Biochemist: The surface this binder covers is mostly helical: a hydrophobic patch with an exposed tyrosine, an arginine and a cluster of acidic side chains beside it. It belongs to a response regulator receiver domain-containing protein from Imperialibacter.

The target sequence is: MAAKKFHVFIVDDDPSFRFITKKLCEKEPSIGLIEDFEDIYDALRQIMLHKKSAENLPDVILLDLNFPTLNGWEFLEGFVDLQVSLAKKIPVFVISSSLLNSDRARAKEIDIVKGFFSKPITLEQVTSIMQSLTPL

The starting design, a 72-residue minibinder, is: PPLSPAERRRRARRGFKELFRLFLMAGTDPDEAEEEIAELLRRYDPAAAPKFERRARRRARARRLGLPPRNR

A model of the two together, with the target as the first chain:
Amino acid sequence: MAAKKFHVFIVDDDPSFRFITKKLCEKEPSIGLIEDFEDIYDALRQIMLHKKSAENLPDVILLDLNFPTLNGWEFLEGFVDLQVSLAKKIPVFVISSSLLNSDRARAKEIDIVKGFFSKPITLEQVTSIMQSLTPL
Amino acid sequence: PPLSPAERRRRARRGFKELFRLFLMAGTDPDEAEEEIAELLRRYDPAAAPKFERRARRRARARRLGLPPRNR
């Protein structure tokens, strides 16, 4: 049987971290497609244009919440509501420059957020994320 | 005068509510969807609008030329 290759979105406005994260994802054999976005609106546009096509939606989003013009928490809470209109659920892993205990606790209240990691993310963490997407 | 913190939060909430309503109701026409998103950004997140509009124009040009769709 053939192993599934995952489709990953990377959303981060910092070009250096976006590049590093993409390079780490390229080293992970279970990832087949990587799309990176400097802007959450382009990622959302892509999701909405493919909302009924599970094969064209990402399997996971690696998201930096630190956007200068956007409250990332309000985005995440609204994205939960959007999930019901999509052909599949899309888990989110938050990658943040600062992980306060209060941020970690808040994330647990948001169903689609499946983990929090500090920047920079490591290859081991990318591997762990992908392993969590594999059904038991 | 600059918006107060409370006014900025209310504007952001209205913007996200409208953005997600648009995404729930939007059809499959990329040109219409991108124009609606751009209009919403100009009103609720104007700092993000110019970059989105530039990328939307490049995607529309690629569609007119029959090129593969861009992912941003």
């Amino acid at each position: 049987m053939a192993a599934k290759k995952f489709h990953v979105f990377i959303v981060d406005d910092d070009p250096s971290f976006r590049f590093i994260t993409k390079k780490l994802c390229e080293k992970e054999p279970s990832i087949g497609l990587i799309e990176d976005f400097e802007d959450i609106y382009d990622a959302l546009r892509q999701i909405m244009l493919h909302k009924k096509s599970a094969e064209n939606l990402p399997d996971v989003i690696l998201l930096d919440l630190n956007f200068p013009t956007l409250n990332g928490w309000e985005f995440l809470e609204g994205f939960v509501d959007l999930q019901v209109s999509l052909a599949k659920k899309i888990p989110v892993f938050v990658i943040s420059s600062s992980l306060l205990n209060s941020d970690r606790a808040r994330a647990k209240e948001i169903d689609i957020v499946k983990g929090f990691f500090s920047k920079p993310i490591t290859l081991e963490q990318v591997t762990s994320i992908m392993q969590s997407l594999t059904p038991l | 005068p600059p918006l107060s913190p409370a006014e900025r939060r209310r504007r952001a909430r209205r913007g996200f509510k409208e953005l997600f309503r648009l995404f729930l109701m939007a059809g499959t026409d990329p040109d219409e969807a991108e124009e609606e998103i751009a209009e919403l950004l100009r009103r609720y997140d104007p700092a993000a609008a110019p970059k989105f509009e530039r990328r939307a124009r490049r995607r529309a040009r690629a569609r007119r030329l029959g090129l593969p769709p861009r992912n941003r």

How do the two fit together?

Structural biologist: Binder helix 1 lies across the hydrophobic patch, including target L44, M48, F75 and L82. Helix 2 meets target Y41 and R45, and helix 3 presents basic side chains to target E38, D39 and D42. These structures and all the binding effects, however plausible, are computed rather than measured.

Biochemist: Each round is compared with the baseline, the best design so far. What does F52→V in binder helix 3 do?

Structural biologist: It scores below the starting design. F52 rests against target Y41 and R45, whereas with valine the complex cannot be modelled reliably. A short, branched side chain may cover that surface poorly, but there is no dependable structure to confirm it. F52 stays.

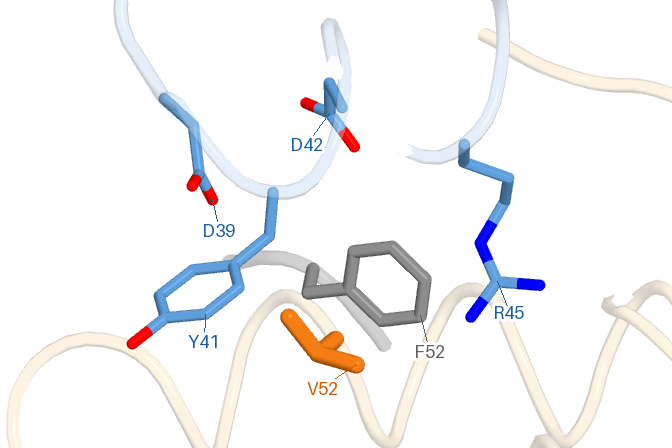
Binder F52→V near target D39, Y41, D42 and R45, with the old side chain gray, the new one orange and target residues blue. Dashes in these pictures mark polar contacts in a single prediction; the text counts only contacts that most of the models share.

Biochemist: And R13→K, in helix 1?

Structural biologist: Predicted affinity increases, and K13 enters the baseline. Arginine lies against target E74 and forms a salt bridge with it. Lysine keeps the packing without the bridge, so the contacts do not explain the gain.

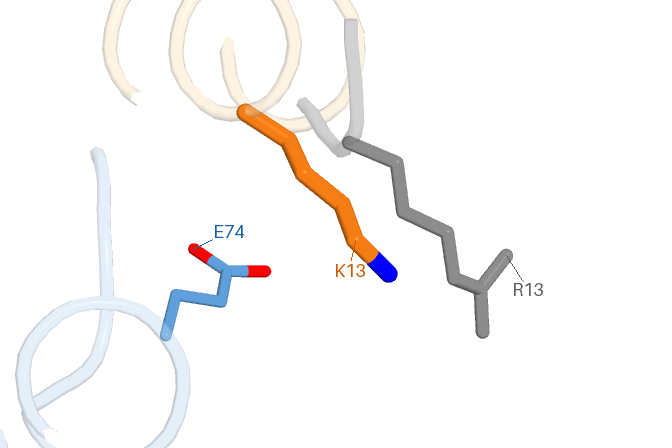
Binder R13→K beside target E74.

Biochemist: What about shortening an acid in helix 2, with E34→D?

Structural biologist: That is computed to be favorable and is carried forward. Both acids touch target R45 and pair with its charge, while binder D45 loses a contact with target T69. Perhaps the shorter side chain makes the same salt bridge with less flexibility to give up.

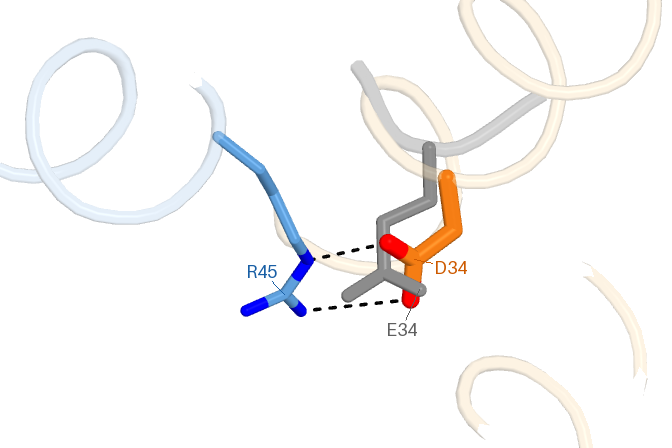
Binder E34→D beside target R45.

Biochemist: How does F16→L in helix 1 fare?

Structural biologist: This variant is expected to be a much stronger binder and becomes the baseline. Phenylalanine touches target I40, Y41, E74 and F75. Leucine settles against target L70 and E74, and binder A12 now reaches target T69 and L70. My inference is that a smaller hydrophobic residue lets this part of the helix sit closer to the target loop.

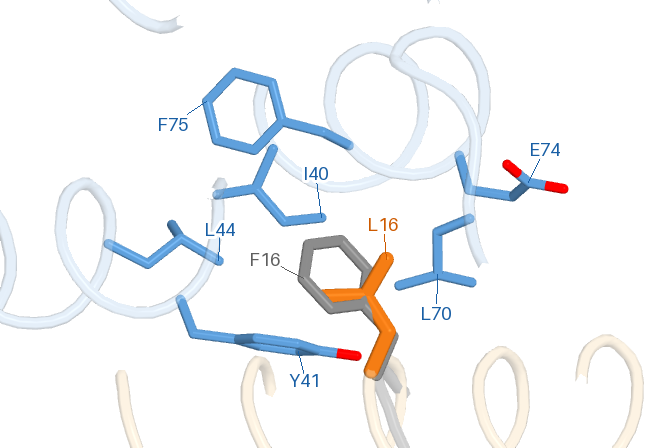
Binder F16→L among target I40, Y41, L70, E74 and F75.

Biochemist: Suppose F23→Y in helix 1 comes with P30→I in helix 2.

Structural biologist: Predicted affinity decreases, so neither is kept. F23 contacts target L44, I47, M48, K51, L82 and L86, with a backbone hydrogen bond to that lysine. Tyrosine retains only L44 and M48. Isoleucine at binder position 30 keeps proline's contact with target L49 and adds R45. The tyrosine hydroxyl may suit this greasy site poorly, though the round cannot separate the substitutions.

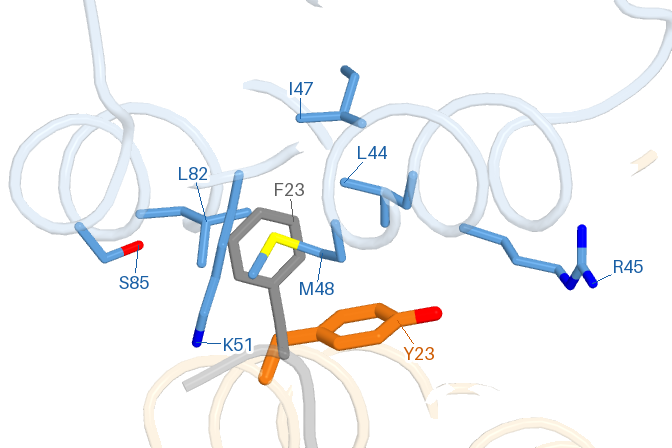
Binder F23→Y near target L44, I47, M48, K51 and L82.

Biochemist: What happens with P68→G and N71→R in the binder's tail?

Structural biologist: The pair is predicted to be tolerated, with no clear gain, and the baseline stands. Position 68 has no lasting target contact either way. Arginine gives up N71's hydrogen bond to target E35, and binder R72 loses its salt bridge to target D36. These tail contacts seem to contribute little.

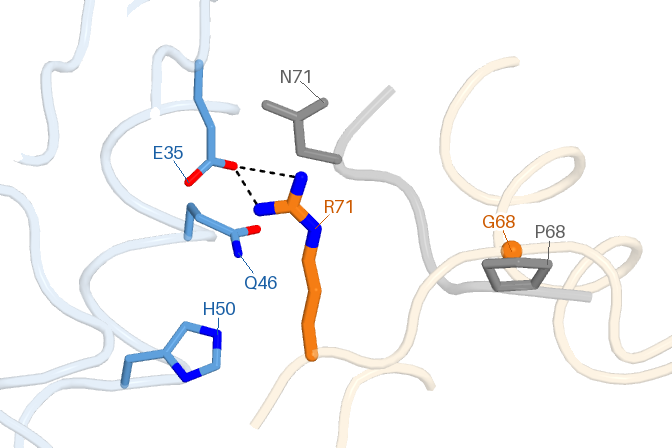
Binder P68→G and N71→R with target E35, Q46 and H50, the old binder overlaid on the new pose.

Biochemist: And F23→I on its own?

Structural biologist: It scores about level with the baseline, so F23 remains. Isoleucine keeps target L44, M48 and L82 and the backbone hydrogen bond to target K51, but misses I47 and L86. Meanwhile binder F20 gains target F79, and binder L22 and A33 gain target M48. The neighbors may compensate for the missing ring.

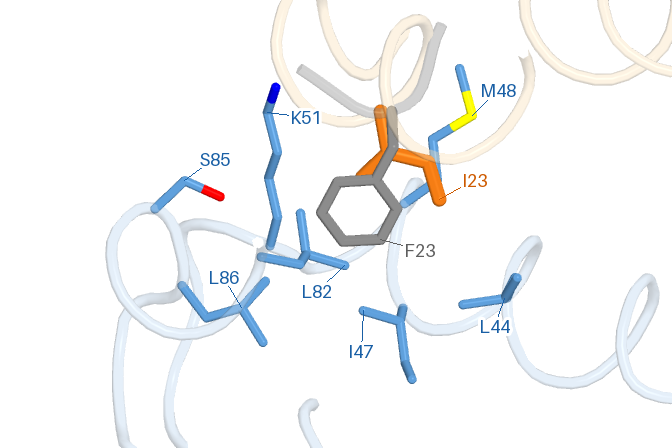
Binder F23→I among target L44, I47, M48, K51, L82 and L86.

Biochemist: What does L16→K do?

Structural biologist: It is predicted to be severely damaging, and leucine stays. L16 nestles against target L70 and E74, while the lysine variant has no trustworthy bound arrangement. Although E74 offers an opposite charge, partly burying a lysine among hydrophobic residues probably costs too much.

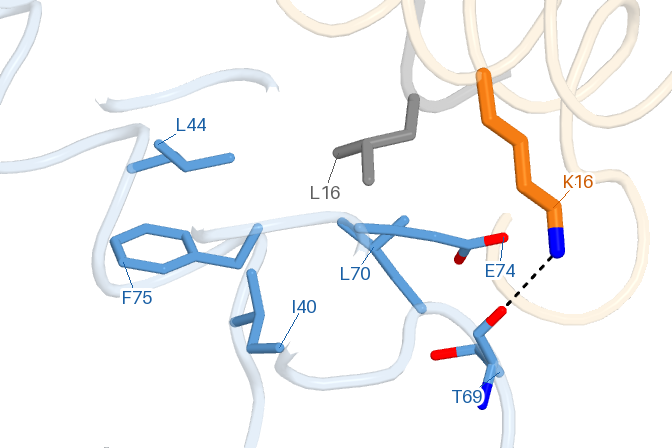
Binder L16→K near target I40, L44, L70, E74 and F75.

Biochemist: Over in helix 3, how about R55→Y?

Structural biologist: That variant is expected to be a weaker binder and is set aside. R55 forms salt bridges with target E38, D39 and D42, whereas tyrosine only grazes E38 and D42. The acidic cluster appears to favor a positive charge, which a neutral ring cannot supply.

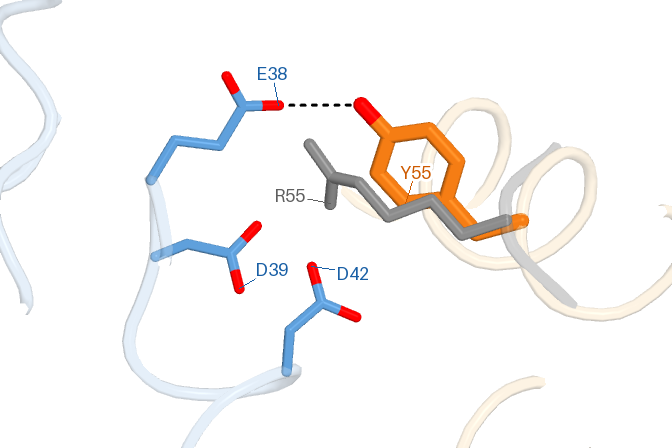
Binder R55→Y facing target E38, D39 and D42.

Biochemist: What comes of L41→G in helix 2?

Structural biologist: Predicted affinity decreases sharply, so L41 is retained. The leucine leans on target Y41, and glycine has no side chain to do so. Binder D45 and A48 also lose hold of that tyrosine, including D45's hydrogen bond, although binder I37 now touches it. The setting around the ring seems disrupted, and glycine may also loosen the helix.

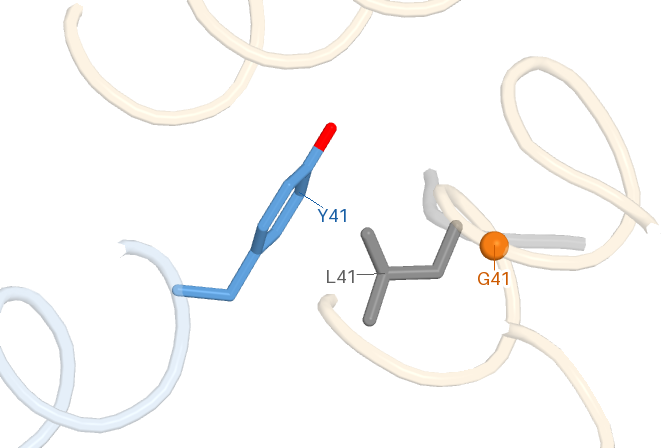
Binder L41→G beside target Y41.

Biochemist: And a larger residue there, L41→F?

Structural biologist: It scores far below the baseline too, and is dropped. Phenylalanine still meets target Y41, but binder D45 loses its hydrogen bond and packing with that ring, along with its contact with target T69. Both replacements break the same hydrogen bond, suggesting that leucine's size lets it touch the tyrosine while keeping D45 in position.

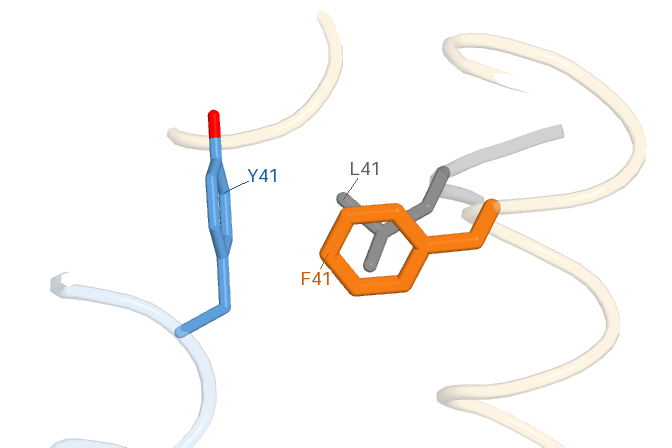
Binder L41→F beside target Y41.

Biochemist: How does L16→F do together with K51→R in binder helix 3?

Structural biologist: The combination is computed to be strongly unfavorable and is not adopted. Phenylalanine only skims target E74 and F75, and binder A12 loses target T69 and L70. Arginine preserves the lysine's salt bridge to target E38. The earlier single substitution at position 16 points to phenylalanine as the likely cause, while arginine's own effect is unknown.

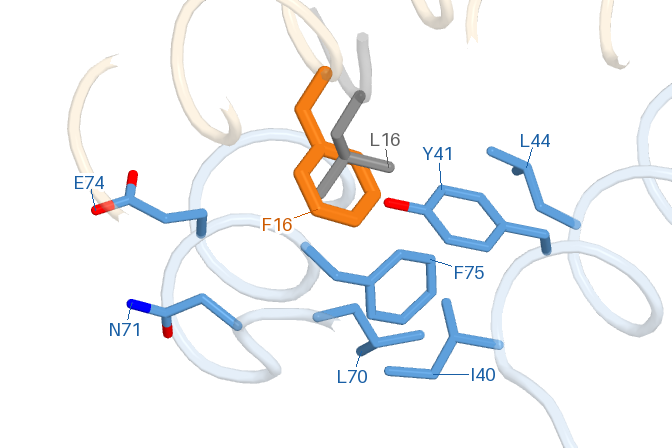
Binder L16→F near target I40, Y41, L70, E74 and F75.

Biochemist: What about R8→A, early in helix 1?

Structural biologist: Predicted affinity is essentially unchanged, and the baseline keeps R8. Either residue merely brushes target T69, as suits a peripheral position. The salt bridge from binder R72 to target D36 again disappears without evident cost.

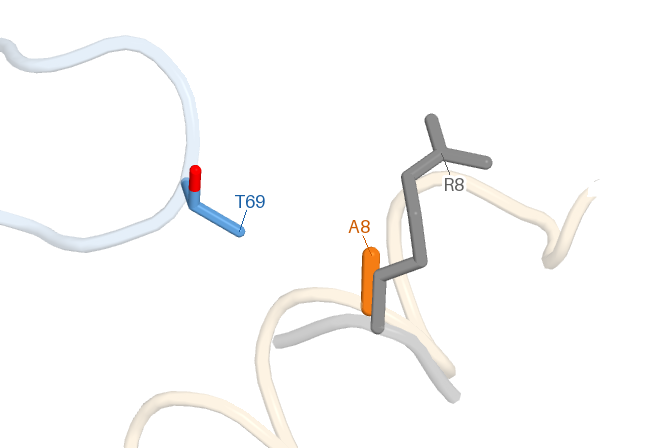
Binder R8→A near target T69.

Biochemist: Take F52→E with R55→H, both in helix 3.

Structural biologist: Together they are predicted to be highly damaging, and both are discarded. In the baseline, F52 lies against target D42 and R45, and R55 bridges the acidic cluster. The variant cannot be placed on the target with any certainty. Adding a negative charge while removing a positive one plausibly repels those acids, though neither substitution can be singled out.

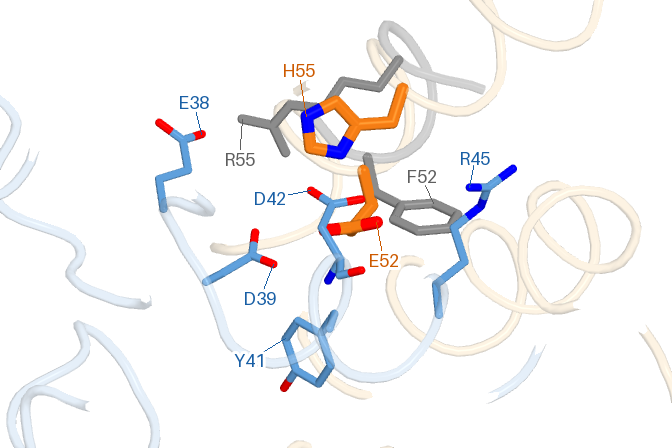
Binder F52→E and R55→H with target E38, D39, Y41, D42 and R45, the variant overlaid on the earlier design's pose.

Biochemist: What if F23→I is paired with M25→T, also in helix 1?

Structural biologist: The pair is predicted to be advantageous, and both join the baseline. As before, I23 touches target L44, M48 and L82, binder F20 gains target F79, and binder L22 and A33 reach target M48. Since F23→I alone is neutral, M25→T appears to make the difference, at least alongside isoleucine. The contacts do not show why, as methionine and threonine both hardly reach target K51.

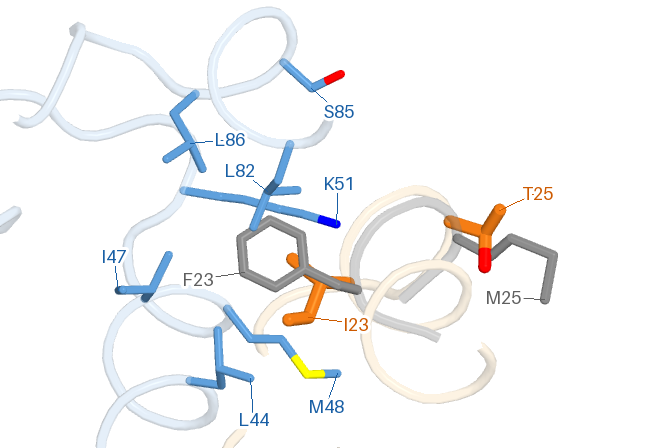
Binder F23→I and M25→T near target L44, M48, K51 and L82.

Biochemist: And R72→I, at the binder's C-terminus?

Structural biologist: It is computed to be neutral, so R72 stays. The salt bridge to target D36 goes, and isoleucine finds no stable partner. This is further reason to think the bridge is dispensable.

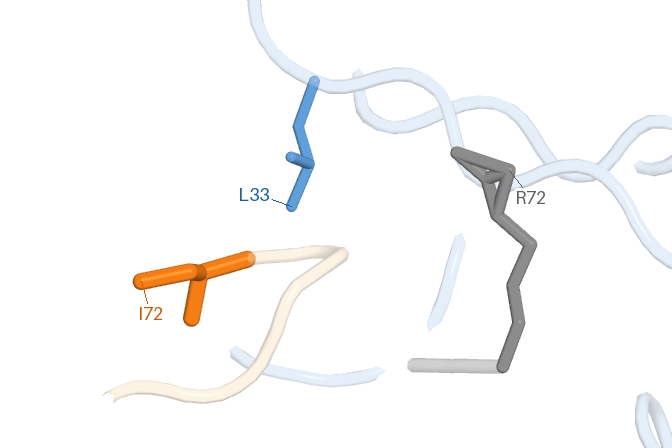
Binder R72→I with target L33, the old binder overlaid on the new pose.

Biochemist: What is the result of I23→Y with F52→R?

Structural biologist: That design is expected to be a much weaker binder, and the baseline holds. Tyrosine keeps target M48 but loses L44 and L82, and the backbone hydrogen bonds from binder positions 23 and 26 to target K51 vanish. R52 trades phenylalanine's packing against target D42 and R45 for salt bridges to D39 and D42 and contact with Y41. New charge pairs apparently fail to offset the losses, but either substitution could contribute.

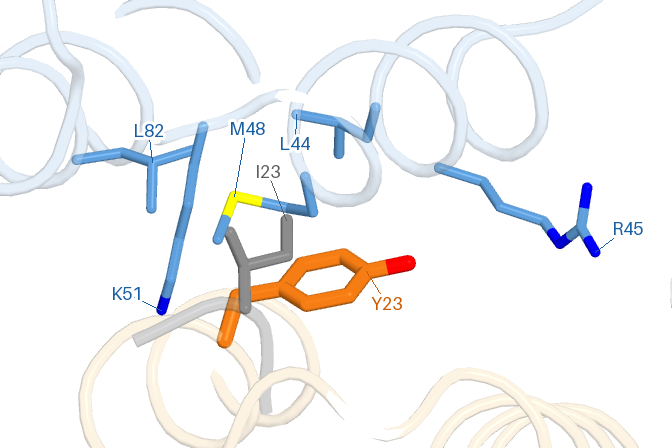
Binder I23→Y near target L44, R45, M48, K51 and L82.

Biochemist: And I23→W with A26→L, in the loop after helix 1?

Structural biologist: This variant scores below the baseline and is not kept. Tryptophan adds packing against target I47, K51 and L86, while L26 keeps the backbone hydrogen bond to target K51 and gains M48. However, binder L22 and A33 lose target M48, and binder L16 loses target I40. Extra bulk from either residue may displace its neighbors.

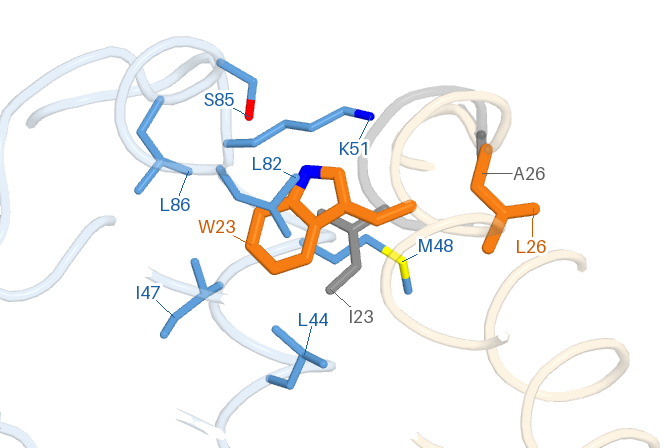
Binder I23→W and A26→L among target L44, I47, M48, K51, L82 and L86.

Biochemist: Which design ranks highest overall?

Structural biologist: The one carrying R13→K, F16→L, F23→I, M25→T and E34→D. It is expected to be a much stronger binder than the start, and its interface is modelled with confidence.

Its sequence is: PPLSPAERRRRAKRGLKELFRLILTAGTDPDEADEEIAELLRRYDPAAAPKFERRARRRARARRLGLPPRNR

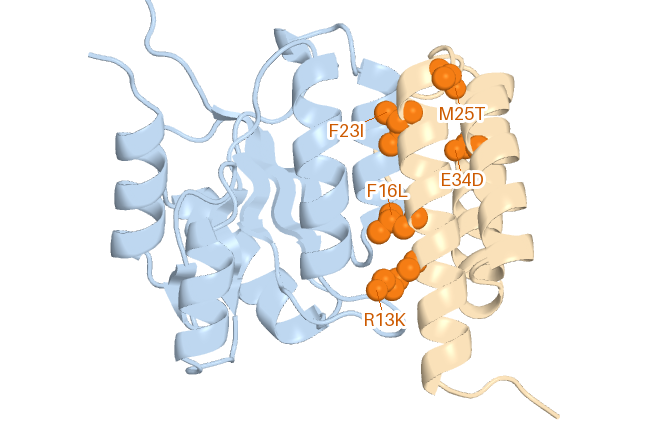
The whole final complex, with the target pale blue, the binder pale orange and side chains that differ from the start as orange spheres.

Biochemist: So what does this target want from a binder?

Structural biologist: The predictions favor hydrophobic side chains of fitting size along helix 1. That means leucine at 16 against target I40, L70 and E74, and isoleucine or phenylalanine at 23 against target L44, M48 and L82, with the best design pairing I23 with T25. Binder L19, F20 and L24 complete that face, though no round varies them.

Around target Y41, they favor leucine at binder position 41, with a hydrogen bond from binder D45. Target R45 is best served by aspartate at 34 and phenylalanine at 52, and the acidic cluster by arginine at 55. Binder position 8 and the tail appear permissive.

The things to avoid on the binder are lysine or phenylalanine at 16, glycine or phenylalanine at 41, valine at 52, and loss of the positive charge at 55. Tyrosine or tryptophan at 23 and charged residues at 52 also look unpromising, although they appear only in paired substitutions. In these predictions, a side chain that lets its neighbors sit well tends to do better than one that simply touches more of the target.